Target, the carrier domain-containing protein from the PVC group: MQNGKDEILKNVKVIISQALKAEESKVHLHSSLIRDLGAESIDFLDIVFRLEKTFKIKIPKGELFPEKLLTDARFVQDGKVTPAGLEELKKRISNSNLDHFAKNPLVANLGEVFTVGMIVGYLSEKLAAVSK

Starting design, a 75-residue minibinder: SGRVQRIIASVTASLARIAANFGLEAAMDYLHDQGVENISKLSLRDQDAVHRAGVRELRRLRPIERARLARESGQ

Computed backbone of the complex, before any changes:
Amino acid sequence: MQNGKDEILKNVKVIISQALKAEESKVHLHSSLIRDLGAESIDFLDIVFRLEKTFKIKIPKGELFPEKLLTDARFVQDGKVTPAGLEELKKRISNSNLDHFAKNPLVANLGEVFTVGMIVGYLSEKLAAVSK
Amino acid sequence: SGRVQRIIASVTASLARIAANFGLEAAMDYLHDQGVENISKLSLRDQDAVHRAGVRELRRLRPIERARLARESGQ
């Protein structure tokens, strides 16, 4: 039986604390993995592995962190995410945080999108789909 | 532990080779595939050992690649 959002967040806090060596008390839904918690791309890989083990799920490449989207010229031009790229991000990331990012969609600002809340939202949807 | 150590050695060697030829992002993709698809049949402890070794190797390779790229760019 899947527990609620609070149980997911509790487990995500532990995972992020372990992967980034951060205090659990400093991990909040609005925390940016990059800007607030110091994550780098290698840390995203570590986090995904820990999420898969903890929640007993498989996270396909790019499903949680769609980094390969950034190498496609249709989606990224001149250091900015294009309108087509924004639409693709919205399809893959169901959270509404993209509205602020879309006002100035610099690739350098993508850390704003990769928050603890984004992870919790992804897991909530993923675990609901697996249980059916 | 010989099987786990052989897997760690193979993963570590592959990461170094892939990073040298195709860059660190390609090496990270490789480790993700090994962690998800190829090692899932190991015990949880052994999966953790292989993963930790892979992450350690990636962290070792990152400054080497950054230094090489900086030298090539003339910066």

All structures and binding changes described here are predictions, not measurements.

## Mutant 1: Met28→Ile + Arg52→Asp

In the starting design, the first parent, Met28 on helix 2 rests against target Ser41, Ile42 and Leu45, while Arg52 on helix 3 lies near the like-charged target Arg50. Predicted binding is stronger, and the double mutant becomes the parent.

Ile28 keeps the same partners, and Asp52 makes no steady contact. Binder Glu25 gains a hydrogen bond to target Ser41, and binder His32 now meets target Leu45. Relief of charge repulsion and a better fit of the branched isoleucine may both contribute, but this mutant cannot separate them.

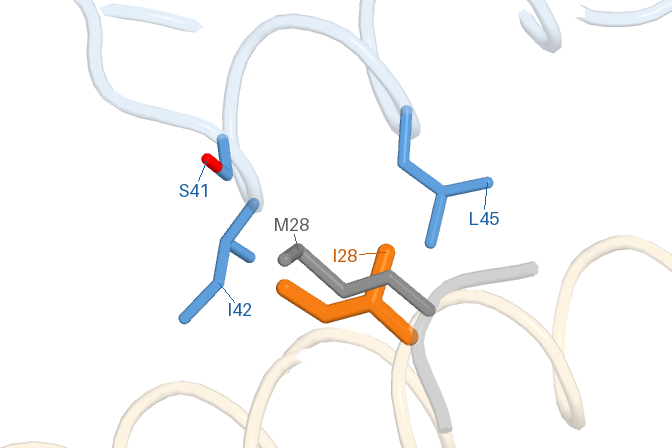
Met28→Ile beside target Ser41, Ile42 and Leu45, with the old side chain in gray, the new one in orange and target residues in blue. Throughout, dashed lines are the polar contacts of just the one model drawn; the text counts only contacts that most of the models share.

## Mutant 2: Leu31→Trp

Leu31, on binder helix 2, lies against target Leu45. Tryptophan here is predicted to impair binding severely, and the parent is kept.

Trp31 still touches target Leu45 but finds no new partner. The contacts do not explain the loss, although the indole may be too bulky for a space that suits leucine.

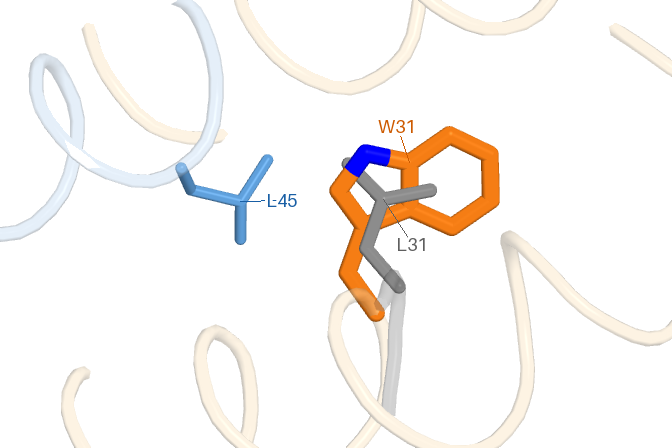
Leu31→Trp next to target Leu45.

## Mutant 3: Arg62→Leu

Arg62, on binder helix 3, forms a salt bridge with target Glu40 and leans on target Ile42. The leucine mutant is a much poorer predicted binder and is set aside.

Leu62 preserves the contact with target Ile42 but cannot pair with the glutamate. Binder Val55 also parts from target Asp46, and binder Arg59 loses a hydrogen bond to the backbone of target Ala19. Nonpolar contact alone seems insufficient here, perhaps because the salt bridge helps seat the helix.

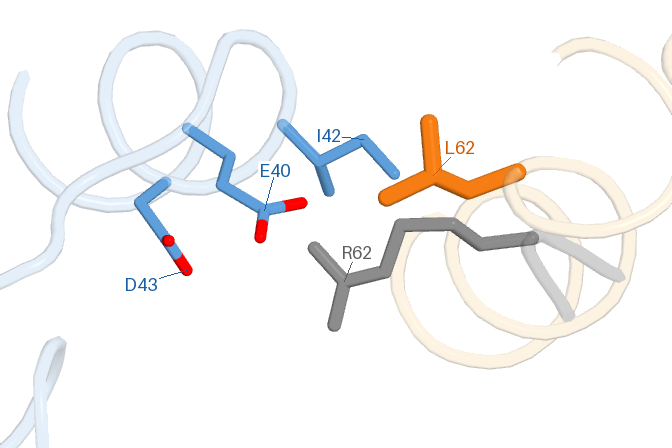
Arg62→Leu with target Glu40, Ile42 and Asp43.

## Mutant 4: Ile28→Ala + Asp29→Leu

On helix 2 of the parent, Ile28 covers target Ser41, Ile42 and Leu45, and Asp29 forms a salt bridge with target Lys61. With both replaced, predicted binding is far weaker, and neither mutation is retained.

The mutant cannot be placed reliably on the target, so its contacts are unknown. Alanine offers much less packing surface and leucine has no charge to pair with lysine; either could account for the result.

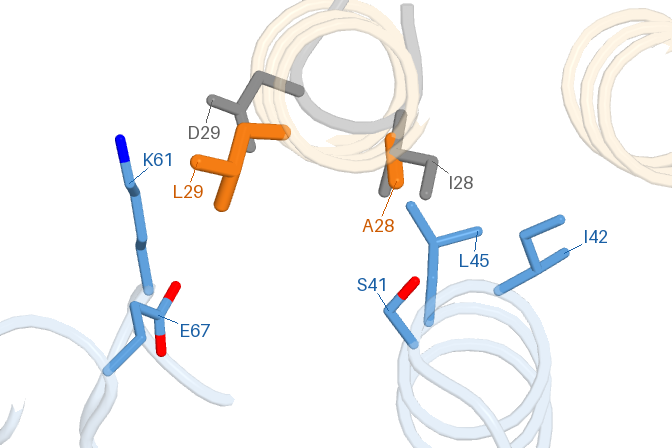
Ile28→Ala + Asp29→Leu with target Ser41, Ile42, Leu45, Lys61 and Glu67.

## Mutant 5: Leu58→Met

Leu58, on binder helix 3, sits against target Ile42. Methionine gives weaker predicted binding, so leucine stays.

Met58 reaches the same isoleucine, and a salt bridge even appears between binder Asp52 and target Arg50, leaving no obvious cause among the contacts. The flexible, unbranched side chain may fill the site less snugly or cost more to hold in place.

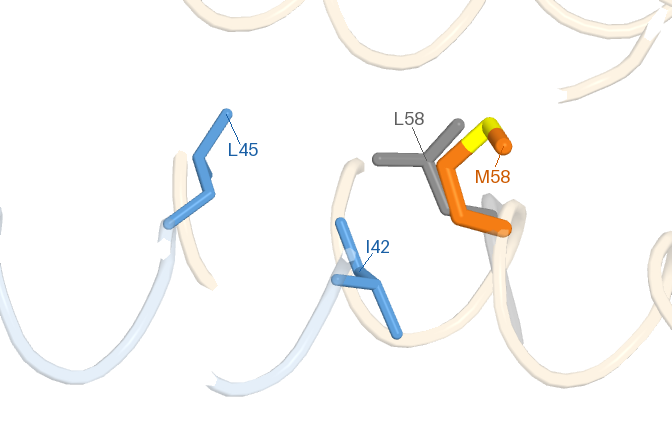
Leu58→Met near target Ile42 and Leu45.

## Mutant 6: Asp29→Tyr + Asp52→Trp

Aromatic residues replace two binder aspartates: Asp29 on helix 2, paired with target Lys61, and Asp52 on helix 3, which has no stable partner. Together they are predicted to impair binding greatly, and the parent is unchanged.

No dependable bound arrangement emerges. Loss of the salt bridge, added bulk and reduced negative charge near basic target residues are all plausible causes, and neither mutation can be singled out.

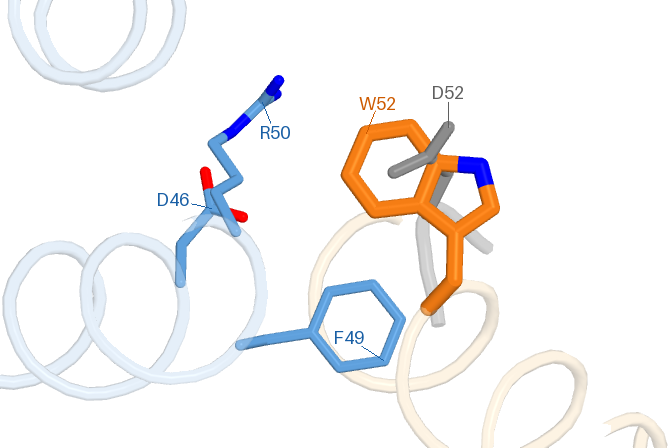
Asp52→Trp with target Asp46, Phe49 and Arg50.

## Mutant 7: Leu58→Pro

Proline takes the place of binder Leu58, which contacts target Ile42 from within helix 3. Predicted binding is much weaker, and the mutation is dropped.

The binder's position on the target becomes uncertain. Proline lacks the backbone amide hydrogen that a helix uses for hydrogen bonding, so it probably distorts helix 3 as well as removing the leucine's packing.

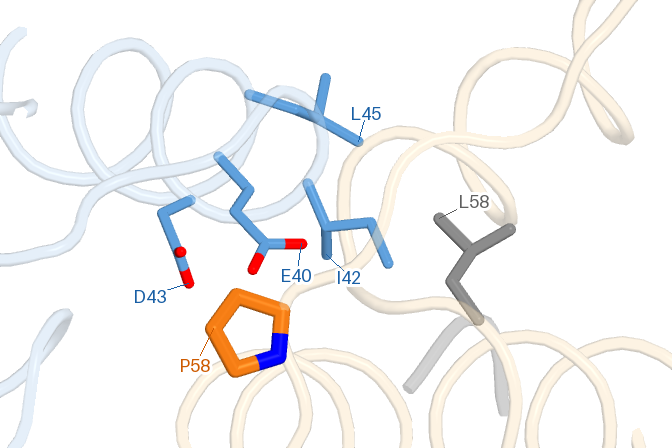
Leu58→Pro, with the mutant laid onto the parent's pose, beside target Glu40, Ile42, Asp43 and Leu45.

## Mutant 8: Ile28→Met + Arg62→Tyr

Binder Ile28 touches target Ser41, Ile42 and Leu45, while binder Arg62 pairs with target Glu40 and rests on target Ile42. This combination is a far poorer predicted binder and is not carried forward.

Tyr62 lies against both of the arginine's partners but forms no salt bridge. Binder residues 28, 31 and 32 all lose touch with target Leu45, and binder Glu25 loses its hydrogen bond to target Ser41, although binder Asp29 gains packing against target Lys61. The missing charge pair and a looser helix 2 may share responsibility.

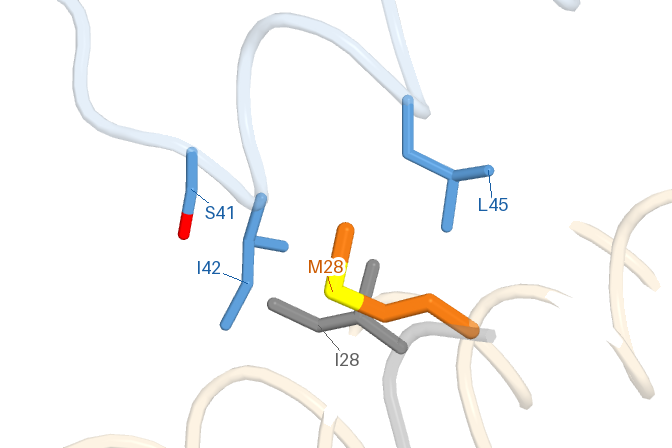
Ile28→Met with target Ser41, Ile42 and Leu45.

## Mutant 9: Arg66→Tyr

Arg66, one turn beyond Arg62 on binder helix 3, also forms a salt bridge with target Glu40. Tyrosine makes predicted binding far weaker, and the arginine is kept.

The modelled complex is too uncertain for contacts to be read. As at binder position 62, the likely inference is that this acidic part of the target needs a positive partner, which a neutral ring cannot supply.

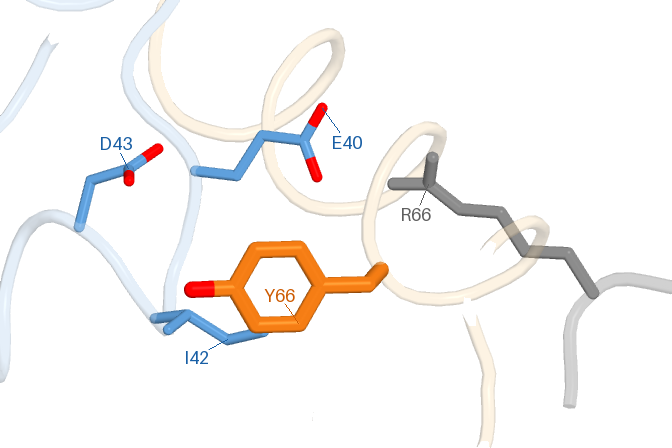
Arg66→Tyr, with the mutant superimposed on the parent's pose, near target Glu40, Ile42 and Asp43.

## Mutant 10: Gln47→Asp

Gln47, on binder helix 3, only grazes target Phe49 and Lys53. The mutation is predicted to impair binding and is not adopted.

Asp47 does form a salt bridge with target Lys53, so the contacts alone would suggest the opposite result. Aspartate's lower helix propensity, or the cost of stripping water from its charge, may outweigh the new pairing.

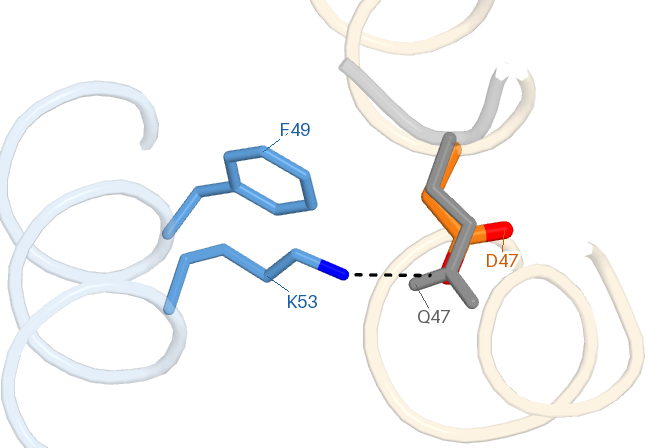
Gln47→Asp beside target Phe49 and Lys53.

## Mutant 11: Gln5→Glu + Ile28→Met

Gln5, on binder helix 1, has no lasting contact with the target, whereas binder Ile28 sits on target Ser41, Ile42 and Leu45. The mutant is a poorer predicted binder, and the parent stands.

Glu5 likewise has no steady partner. As in mutant 8, binder Met28 and His32 miss target Leu45, and the hydrogen bond from binder Glu25 to target Ser41 disappears. This points to a preference for isoleucine at position 28, though an effect of the added charge at position 5 is not excluded.

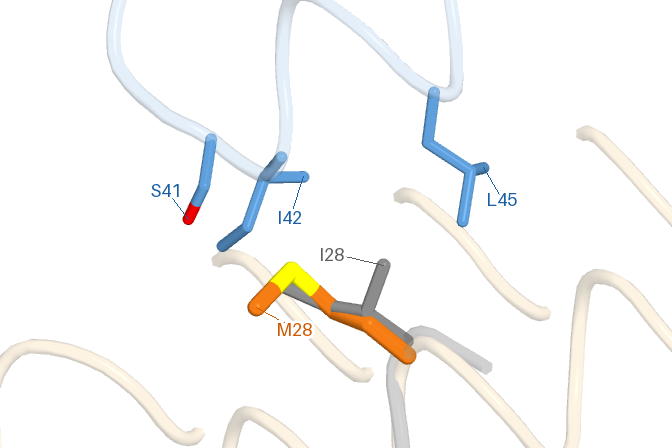
Ile28→Met shown against target Ser41, Ile42 and Leu45.

## Mutant 12: Arg59→Met

From binder helix 3, Arg59 forms salt bridges with target Asp43 and Asp46, donates a hydrogen bond to the backbone of target Ala19 and lies along target Ile42. Predicted binding is much weaker with methionine, so Arg59 remains.

Only the packing against target Ile42 survives. Methionine mimics the nonpolar stem of arginine but not its guanidinium group, which suggests that the charged tip supplies much of this residue's value.

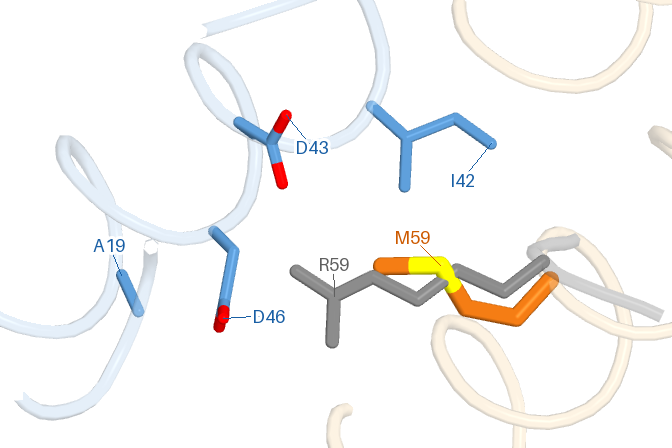
Arg59→Met with target Ala19, Ile42, Asp43 and Asp46.

## Mutant 13: Asp48→Tyr

In the parent, Asp48 on helix 3 makes only glancing contact with target Phe49 and Lys53. Tyrosine is predicted to improve binding, and this mutant becomes the parent.

Tyr48 packs against both residues, and binder Asp52 gains a salt bridge with target Arg50. The longer side chain probably spans a gap that aspartate leaves open beside the target's phenyl ring.

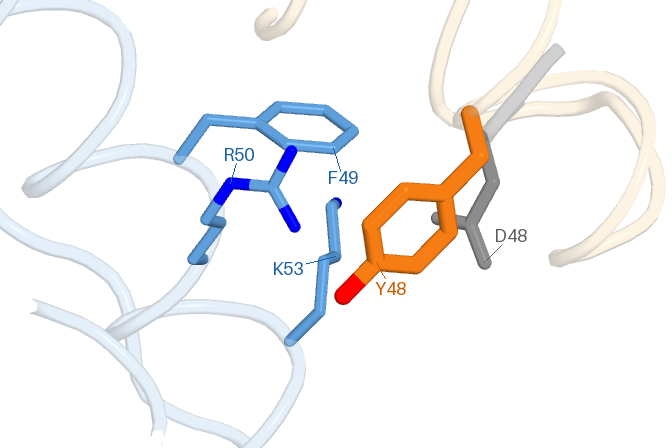
Asp48→Tyr with target Phe49, Arg50 and Lys53.

## Mutant 14: Ile39→Glu

Ile39, on binder helix 2, has no consistent partner on the target. The glutamate mutant is a better predicted binder and takes over as the parent.

Glu39 forms salt bridges with target Lys53 and Lys58 and also lies against the latter. Elsewhere, binder Arg62 adds packing against target Glu40. The new carboxylate comes close to the like-charged target Glu52, but attraction to the lysines appears to outweigh that repulsion.

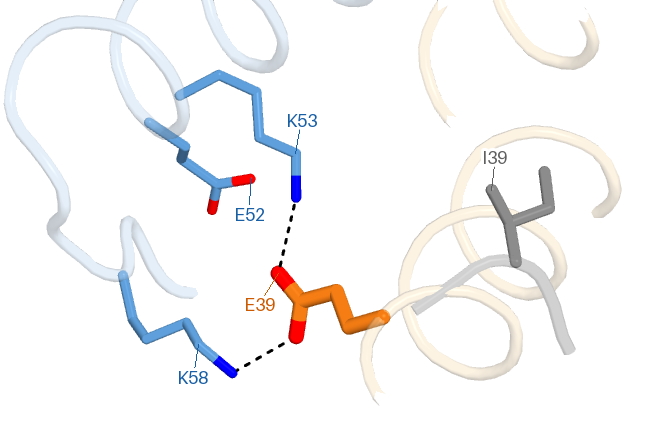
Ile39→Glu, with the old binder laid onto the new pose, near target Glu52, Lys53 and Lys58.

## Mutant 15: Tyr48→Val + His51→Met

On binder helix 3, Tyr48 contacts target Phe49 and Lys53, while His51 rests against target Leu45 and Phe49 and hydrogen-bonds to target Asp46. Replacing both gives weaker predicted binding, and the parent is retained.

Each new side chain touches only target Phe49, and the salt bridge between binder Asp52 and target Arg50 is lost. Reduced packing and the missing histidine hydrogen bond are likely contributors, but their shares are unresolved.

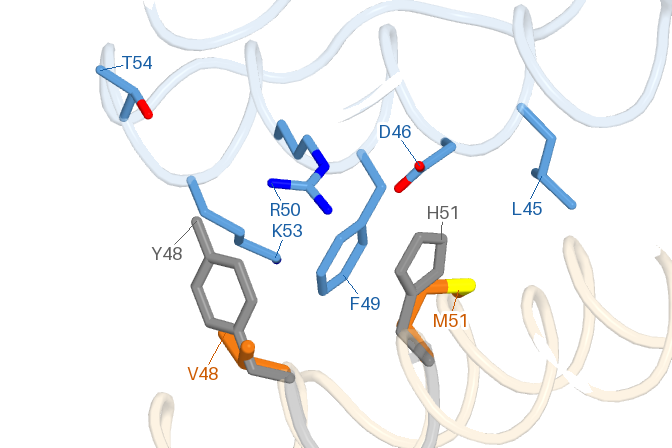
Tyr48→Val + His51→Met with target Leu45, Asp46, Phe49, Arg50, Lys53 and Thr54.

## Mutant 16: Tyr48→Glu

Binder Tyr48, which lies across target Phe49 and Lys53, is here replaced alone. Predicted binding is essentially unchanged, and the parent keeps its tyrosine.

Glu48 still packs against target Phe49, although the contact with target Lys53 is gone, as is the bridge from binder Asp52 to target Arg50. Neither of these, nor an aromatic ring, therefore seems essential. Enough length to reach the phenylalanine may be what distinguishes both glutamate and tyrosine from aspartate.

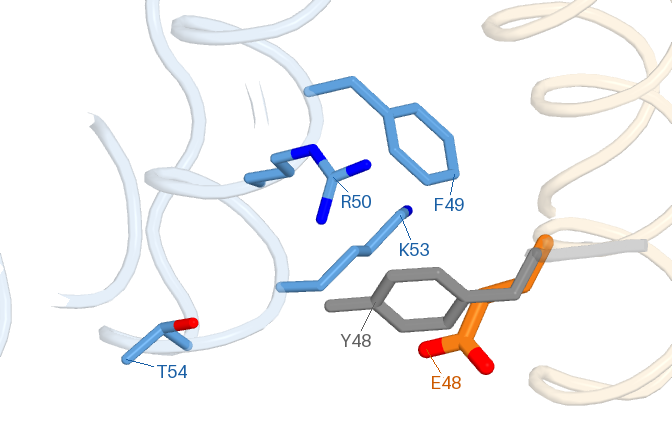
Tyr48→Glu with target Phe49, Arg50, Lys53 and Thr54.

## Final design and target preferences

The best design overall is mutant 14, which carries Met28→Ile + Ile39→Glu + Asp48→Tyr + Arg52→Asp. Its predicted binding is far stronger than that of the starting design, and its interface is modelled with confidence.

Final sequence: SGRVQRIIASVTASLARIAANFGLEAAIDYLHDQGVENESKLSLRDQYAVHDAGVRELRRLRPIERARLARESGQ

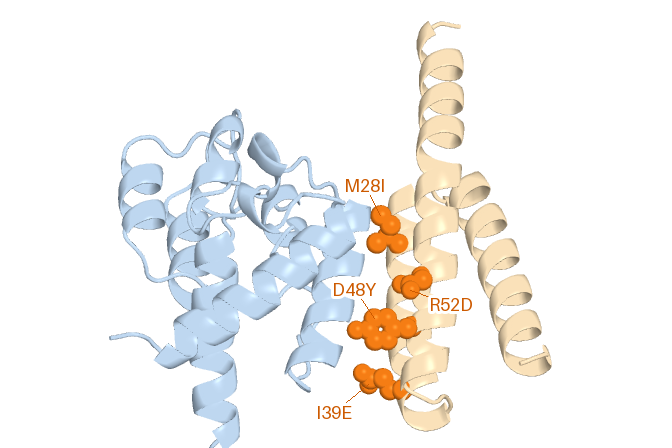
The whole final complex, with the target in pale blue, the binder in pale orange and the side chains that differ from the start as orange spheres.

The predictions favor a binder that covers target Ile42 and Leu45 with medium-sized, branched aliphatic side chains, here Ile28, Leu31 and Leu58. Beside target Phe49, they favor a residue at binder position 48 that reaches the ring, with tyrosine and glutamate serving about equally. Binder His51 adds packing and a hydrogen bond to target Asp46, although it is never mutated alone.

Around this nonpolar patch, the predictions favor complementary charge. Binder Arg59, Arg62 and Arg66 meet target Glu40, Asp43 and Asp46, and each neutral replacement tried carries a large predicted cost. The target's basic residues are best met by acids: binder Glu39 for target Lys53 and Lys58 and, on the less direct evidence of double mutants, binder Asp29 near target Lys61 or Lys68 and binder Asp52 near target Arg50.

The changes to avoid in the binder are removal of those arginines, tryptophan at position 31, methionine or proline at 58, aspartate at 47 and, probably, methionine or alanine at 28. An added salt bridge does not by itself ensure stronger predicted binding.